# Tuning an antibody Fv against a Peribacillus DUF2624 protein

The target, a DUF2624 domain-containing protein from Peribacillus: MKLFETIINMKINRMSTDELLSIGGQYGIQISRQQGNQIVQLLRGKNINIFNESERNKLLAQIAQICNPTTAKQVESIFKQLTNT

The starting antibody Fv: VH: DVQLQESGPSLVKPSQTLSLTCSVTGDTFPLDATSWIRKFPGNRLEYMGFVRLLGRTNYNPSLKSRISITRDTSKNQYYLDLNSVTTEDTATYYCANSGFKYWGQGTLVTVSA VL: DIVLTQSPATLSVTPGNSVSLSCRASQSVNDYLHWYQQKSHESPRLLIKYADDRASGIPSRFSGSGSGTDFTLSINSVETEDFGMYFCQQLYSFPWTFGGGTKLEIK

Predicted starting complex, target first:
Amino acid sequence: MKLFETIINMKINRMSTDELLSIGGQYGIQISRQQGNQIVQLLRGKNINIFNESERNKLLAQIAQICNPTTAKQVESIFKQLTNT
Amino acid sequence: DVQLQESGPSLVKPSQTLSLTCSVTGDTFPLDATSWIRKFPGNRLEYMGFVRLLGRTNYNPSLKSRISITRDTSKNQYYLDLNSVTTEDTATYYCANSGFKYWGQGTLVTVSA
Amino acid sequence: DIVLTQSPATLSVTPGNSVSLSCRASQSVNDYLHWYQQKSHESPRLLIKYADDRASGIPSRFSGSGSGTDFTLSINSVETEDFGMYFCQQLYSFPWTFGGGTKLEIK
């Protein structure tokens, strides 16, 4: 796993709800604090590798359930921009 | 912890470009953008804009034709350029992290002939 | 742009008394509202995140409430160190605007 990917995964797995909401706002994504809490619970301590397609798709499906499909597509679009995929 | 510090000239002449640097140290996060904010005389705060990791920017529409924010990821520095300044651009300029918990100490820029 | 109207513009209080500061948004910002304290010659200090979540290191005498368009910062038993400017900021709709501020001063 590349160093960049390791840094991203580490931050995502320890990110607070406030950090999640703040970063989301930079990308025009507004979710409720309750939705943010639920997403953080999916991430914290789970050692998720967002760069693994299977793990990422599972996470995106959970985000669609917690928020809505549009928000999940926005998150997927951000990932594709950052990885040129 | 994150530390931010603004640097640049304290005096700029009208019609010139105001150029500032924000240096960021500490526990940084690649996806976390650094913001620029200014405080005018009379205590009015204005959010100016930010630049994200891949160079995507978001600028306050009030500044859109005059503002440029860039970053150097290797130096962890962010640069503000504000073109065609007038005395109305006299303000204290701050940089802050995206959560607004960490702010630089601010730098006063006076625009005067 | 979302306009934030803070009131009162100036609030005079005797130390030990409690106060409430108001921030009203021109349209809903849900709970995407922060409160800051700024003393002379200092950077803004984040007090309250997302309407009611006290930032780390902030004394418990500070609290926030509200959602949508009407928000309140409460300071229970004001101390002499609390005098200064207070600002609200919305982070719901870009550009992320600030209120005009409330000056808290000694009576």

The site is largely helical. VH meets a hydrophobic patch that includes target I8, I23 and L82, along with polar S22 and Q26. VL covers target D18, L21 and the stretch from Q30 to R33.

All structures and binding effects here are computed estimates that would need checking by experiment. Binder residues carry VH or VL, and unprefixed residues are the target's. Numbering is sequential along each chain, without an antibody numbering scheme. Each mutant is compared with the template, the best design so far.

## CDR-H3

True or false: with VH S98->L, the binder no longer binds as well as the template.

Result: True, it is predicted to bind far less well. VH S98 hydrogen-bonds to S22 and Q26, whereas the mutant has no reliable modelled pose. Leucine may be too bulky for this spot.

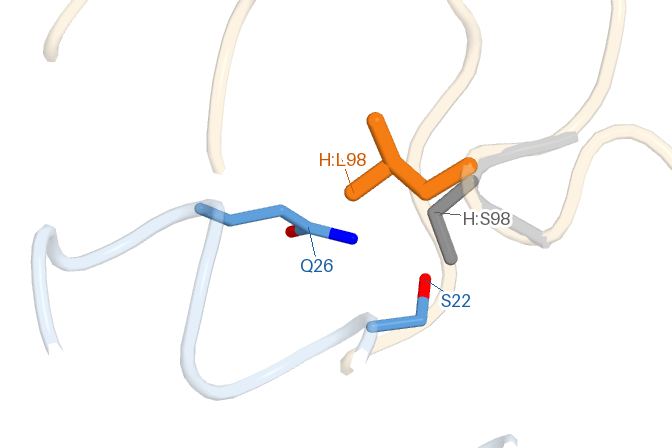
VH S98->L beside target S22 and Q26, with the old side chain gray, the new one orange and target residues blue. Only one of the repeated predictions is pictured each time, with dashes for its possible hydrogen bonds; some don't hold up in repeat predictions, and the text doesn't count them.

Could you help me understand how VH S98->G affects recognition of the target?

Result: Predicted recognition improves, and this mutant becomes the template. Glycine gives up the serine's hydrogen bonds and makes no lasting contact. Elsewhere, VH L31 gains I23, VL Y32 gains L21, and packing against D18 passes from VL K49 to VL D53. Together, the leucine and glycine results suggest that space matters more here than hydrogen bonding.

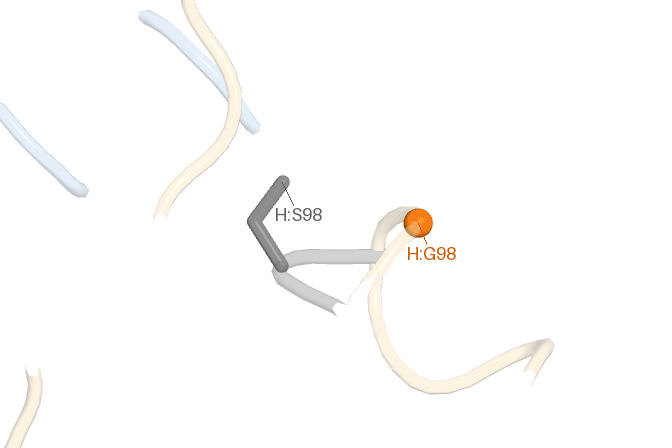
VH S98->G, with no target residue near enough to be drawn.

## CDR-L3 and CDR-H2

Tell me whether the VL Y92->W mutant gains or loses affinity.

Result: It gains predicted affinity, and the mutation is carried forward. Both residues lie against Q30 and hydrogen-bond to it through their own backbone. VL K49 regains its packing on D18, VH L54 shifts from Q81 to L82, and VH P30 loses I8. The broader ring may cover Q30 better, though the contacts alone do not explain the gain.

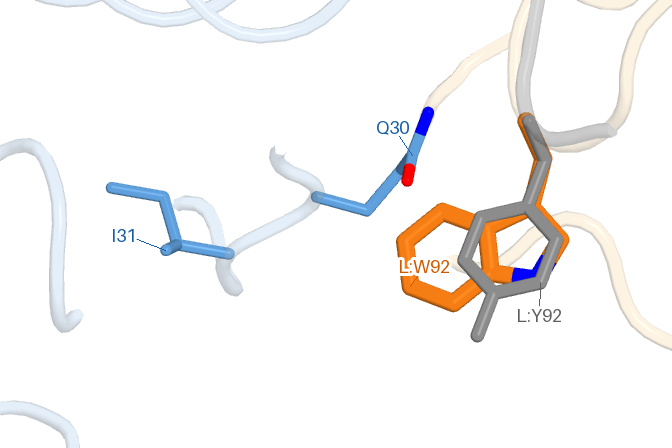
VL Y92->W with target Q30 and I31.

True or false: VH L54->V, in CDR-H2, weakens binding.

Result: True, predicted binding is much weaker. The leucine rests on L82, but valine holds no steady contact, and neighbouring VH L53 loses L82 too. One carbon shorter, valine probably cannot reach this helix.

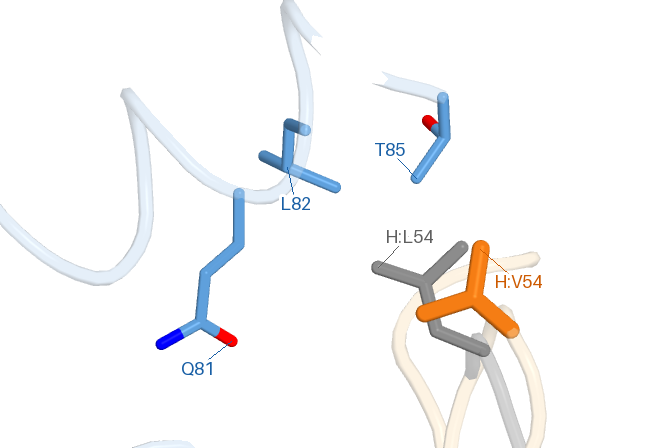
VH L54->V with target Q81, L82 and T85.

I wonder what VH R52->Y, in the same loop, does to recognition.

Result: Recognition suffers greatly in the prediction. Arginine lies along Q26 and Y27 and hydrogen-bonds to the Q26 backbone. Tyrosine keeps only the Y27 packing, and VH F29 loses I8. A rigid ring seems unable to replace a flexible chain that delivers a donor to a backbone carbonyl.

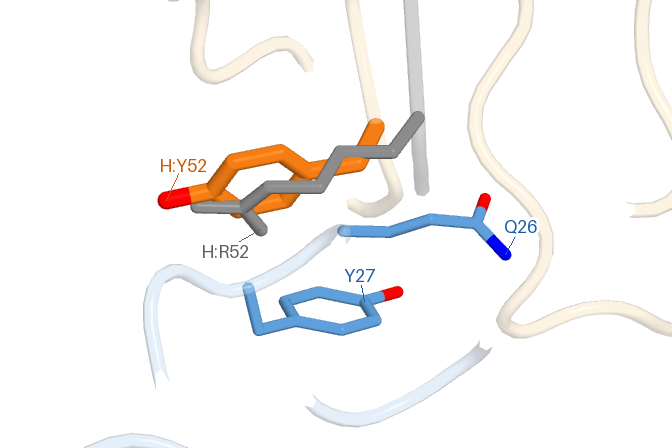
VH R52->Y with target Q26 and Y27.

Does the VL W96->Y mutant, altered in CDR-L3, gain or lose affinity?

Result: Neither; computed affinity is about the same, and the template stays. Tryptophan covers G25 and Q26, which tyrosine only grazes. VH F29 gains M15, VH L31 gains a backbone hydrogen bond to Y27, and VH P30 takes over I8 from VH L31, while VH L54 loses L82. These shifts may offset the smaller ring.

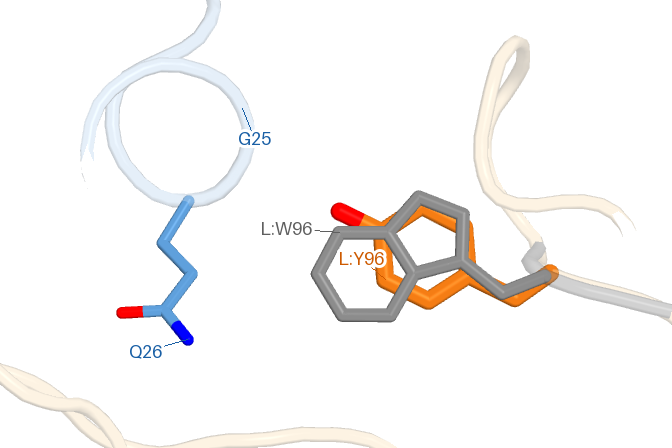
VL W96->Y with target G25 and Q26.

## The VH loops

True or false: with VH F29->Y in CDR-H1, the binder falls behind the template.

Result: True, it is expected to bind less well. Phenylalanine nestles against I8, K11 and I23, while tyrosine merely brushes K11. The added hydroxyl probably fits poorly among the isoleucines, where it would shed water without finding a partner.

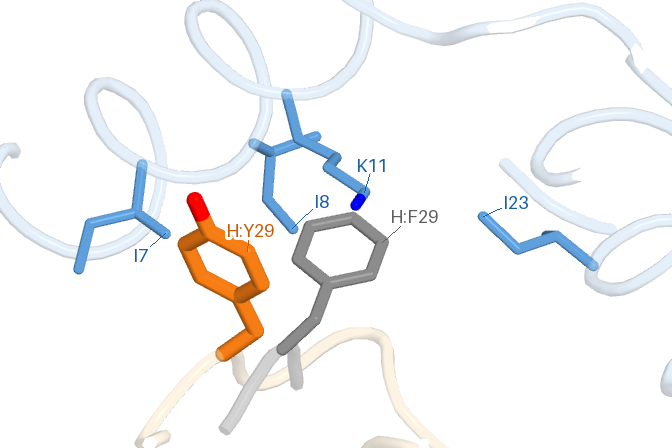
VH F29->Y with target I7, I8, K11 and I23.

Could you explain the effect of VH R52->A on recognition?

Result: Predicted recognition suffers. Alanine loses the hydrogen bond and the Y27 packing, and hardly reaches Q26. VH P30 also loses F4 and I7, and VL D53 loses its packing on D18. Since both a small residue and an aromatic one fall short, arginine's combination of reach and hydrogen bonding appears to matter.

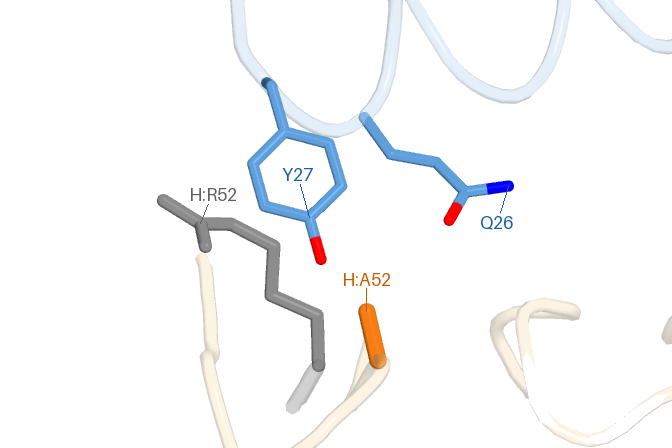
VH R52->A with target Q26 and Y27.

Tell me whether VH P30->I, in CDR-H1, raises or lowers affinity.

Result: It raises predicted affinity, giving a new template. Proline touches F4 and I7, whereas isoleucine leans on L82. VH L31 gains packing on Y27 and I78, plus a backbone hydrogen bond to Y27. In exchange, VH F29 and VH L31 leave I8, and VH L54 leaves L82. Removing proline's constraint may let the loop settle on a different part of the hydrophobic patch.

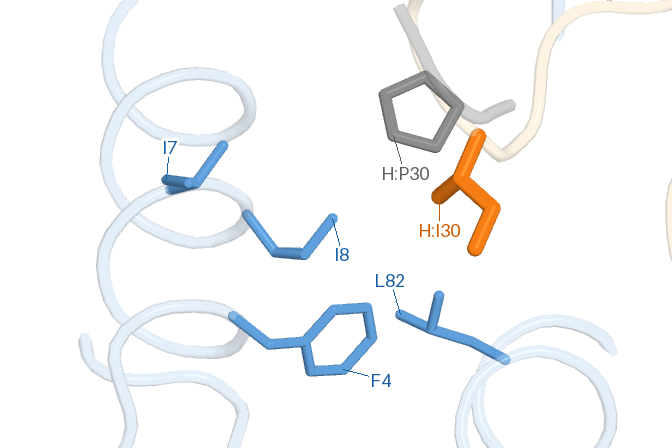
VH P30->I with target F4, I7, I8 and L82.

True or false: VH L53->F, in CDR-H2, costs binding strength.

Result: True, and the predicted cost is large. Leucine sits against Q81 and L82. Phenylalanine keeps L82 and trades Q81 for F4, but VH I30 loses L82 and VH L31 loses both its packing and its hydrogen bond with Y27. The ring may crowd CDR-H1 out of place.

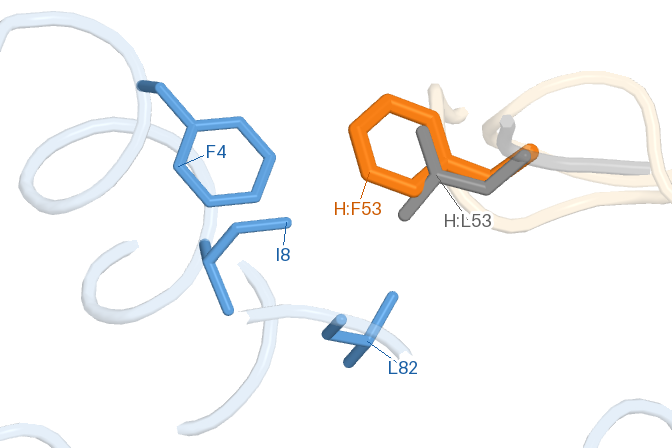
VH L53->F with target F4, I8 and L82.

I wonder how VH L54->V affects recognition now that the template carries VH I30.

Result: Predicted recognition again suffers badly. Leucine now rests on Q81, and with valine no trustworthy pose emerges. The same outcome in two templates suggests that leucine's length or shape matters, whichever residue it touches.

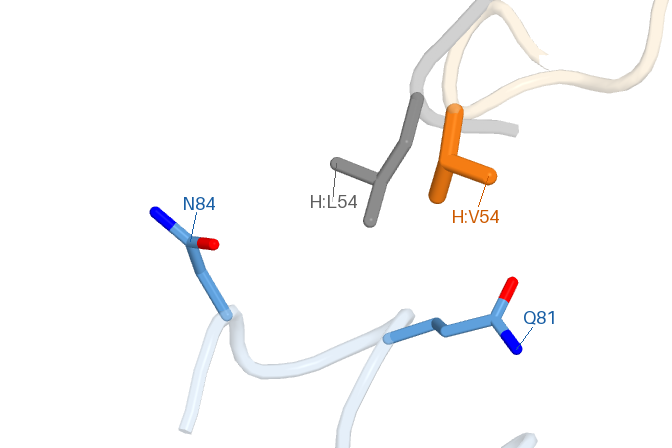
VH L54->V with target Q81 and N84.

Does the VH I30->E mutant gain or lose affinity?

Result: It loses a great deal of predicted affinity. Glutamate abandons L82 and only skims K11, forming no salt bridge. VH L31 loses Y27 and I78 as well. Both proline and isoleucine find hydrophobic partners here, so a charge probably suits this patch poorly.

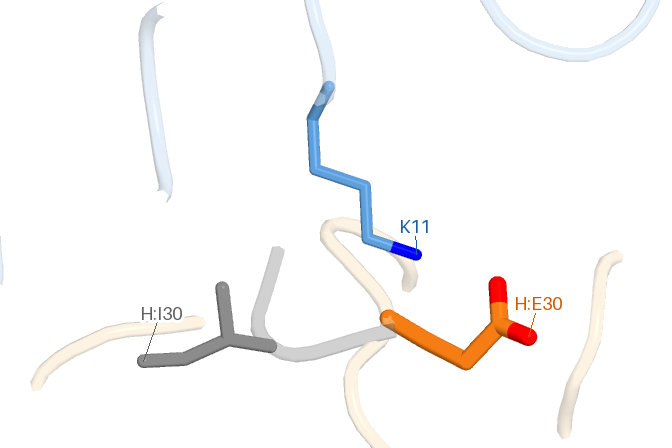
VH I30->E with target K11.

True or false: with VH G99->Y in CDR-H3, the binder no longer matches the template.

Result: True, it is predicted to bind far less well. Glycine scarcely meets S22, while tyrosine presses against E19, S22 and I23. However, VH I30 loses L82, VH L31 loses its hydrogen bond to Y27, and VH D32 loses I23. The ring may act as a wedge, making contacts at the expense of CDR-H1.

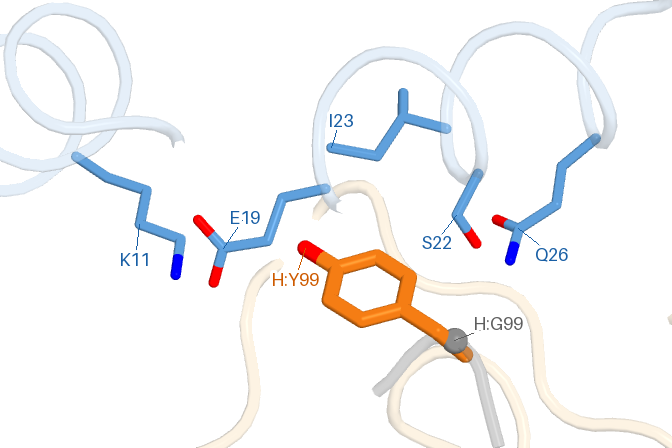
VH G99->Y with target K11, E19, S22, I23 and Q26.

## The VL surface and CDR-H1

Help me understand the effect of the framework mutation VL K49->Y on recognition.

Result: Modelled recognition suffers. Tyrosine still lies against D18 but cannot keep lysine's salt bridge. New bridges from VH K101 to E19 and from VL D53 to R33 do not rescue it, and VH I30 and VH L31 lose L82 and Y27, respectively. Lysine's charge may be especially useful because acidic VL D53 also sits near D18.

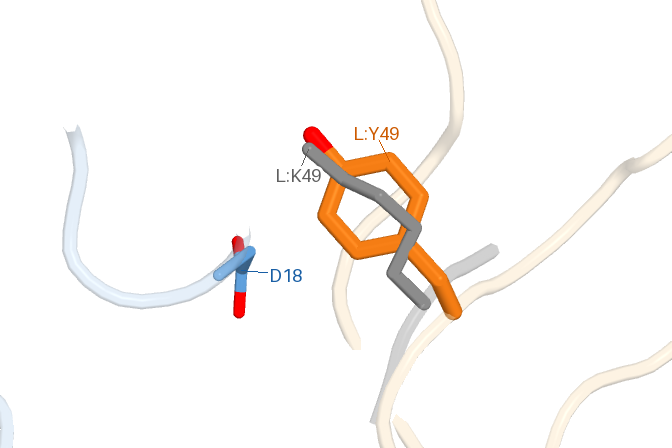
VL K49->Y with target D18.

Tell me whether VH A33->T, in CDR-H1, gains or loses affinity.

Result: Predicted affinity drops sharply. Both residues touch Q26 and hydrogen-bond to it through their backbone, so the local contacts do not explain the loss. VH F29 regains I8 and VH L54 regains L82, but VH I30 loses L82, and VH L31 loses I23 and its hydrogen bond to Y27. The branched side chain may shift the loop.

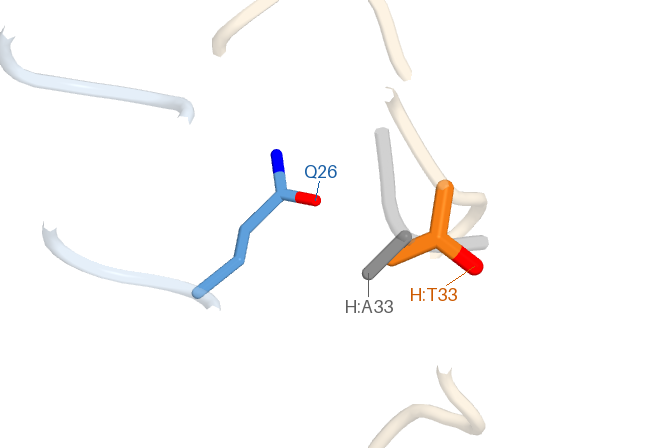
VH A33->T with target Q26.

True or false: VL Y32->L, in CDR-L1, weakens binding.

Result: True, predicted binding is weaker. Tyrosine hydrogen-bonds to the I31 backbone; leucine has no hydroxyl and touches S32 instead. VH R52 gains contacts with Q26 and Y27, and VL D31 bonds to the R33 backbone, but VH I30 again loses L82 and VH L31 loses Y27. The exposed backbone of this target loop seems to favor a polar partner.

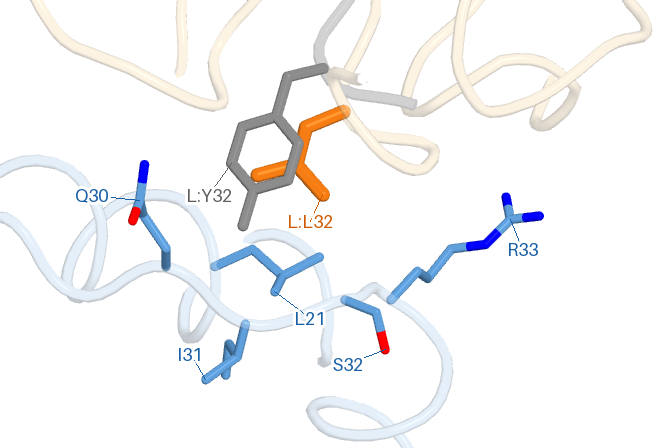
VL Y32->L with target L21, Q30, I31, S32 and R33.

I wonder what VL Y50->Q, in CDR-L2, means for recognition.

Result: Recognition is predicted to suffer greatly. Tyrosine spans D18 and L21 and hydrogen-bonds to the S22 backbone. Glutamine keeps L21 and the bond from its own backbone to R33, and now packs against R33, but it loses D18 and S22. VH D32 also loses I23. The likely advantage of tyrosine is that it offers a flat surface and a well-placed hydroxyl together.

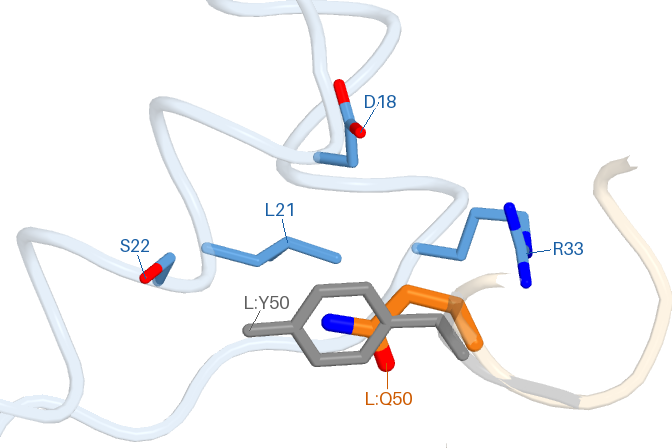
VL Y50->Q with target D18, L21, S22 and R33.

## What the target wants

The best design carries VH S98->G, VL Y92->W and VH P30->I. It is predicted to bind far better than the starting Fv, with a confidently modelled interface.

Its sequence: VH: DVQLQESGPSLVKPSQTLSLTCSVTGDTFILDATSWIRKFPGNRLEYMGFVRLLGRTNYNPSLKSRISITRDTSKNQYYLDLNSVTTEDTATYYCANGGFKYWGQGTLVTVSA VL: DIVLTQSPATLSVTPGNSVSLSCRASQSVNDYLHWYQQKSHESPRLLIKYADDRASGIPSRFSGSGSGTDFTLSINSVETEDFGMYFCQQLWSFPWTFGGGTKLEIK

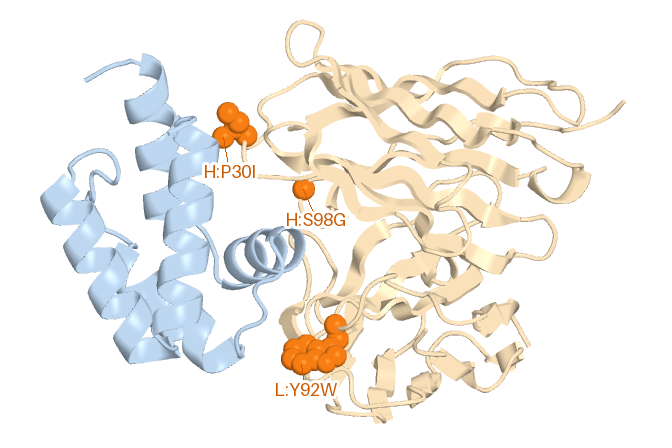
The final complex, with the target pale blue, the binder pale orange and side chains that differ from the start shown as orange spheres.

On the hydrophobic side, the predictions favor nonpolar residues of the right shape: VH F29 against K11, M15 and I23, VH I30 against L82, and leucines at VH 53 and 54 along the helix bearing Q81. VH L31, never mutated, links I23, Y27, I78 and L82. Around S22 and Q26, they favor leaving room, with glycine at VH 98 and 99 and alanine at VH 33, while VH R52 reaches the Q26 backbone.

On the VL side, they favor tyrosines at 32 and 50 to hydrogen-bond to the target's backbone, tryptophan at 92 over Q30, and lysine at 49 opposite D18. VL D52, also untested, pairs with R33. VL 96 accepts tryptophan or tyrosine about equally.

The predictions argue against adding a hydroxyl or charge in the hydrophobic patch, shortening VH L54, enlarging VH L53 or VH A33, and putting bulk at VH 98 or 99. Here, new contacts at a mutated residue often come with losses elsewhere, so each mutation is best judged across the whole interface.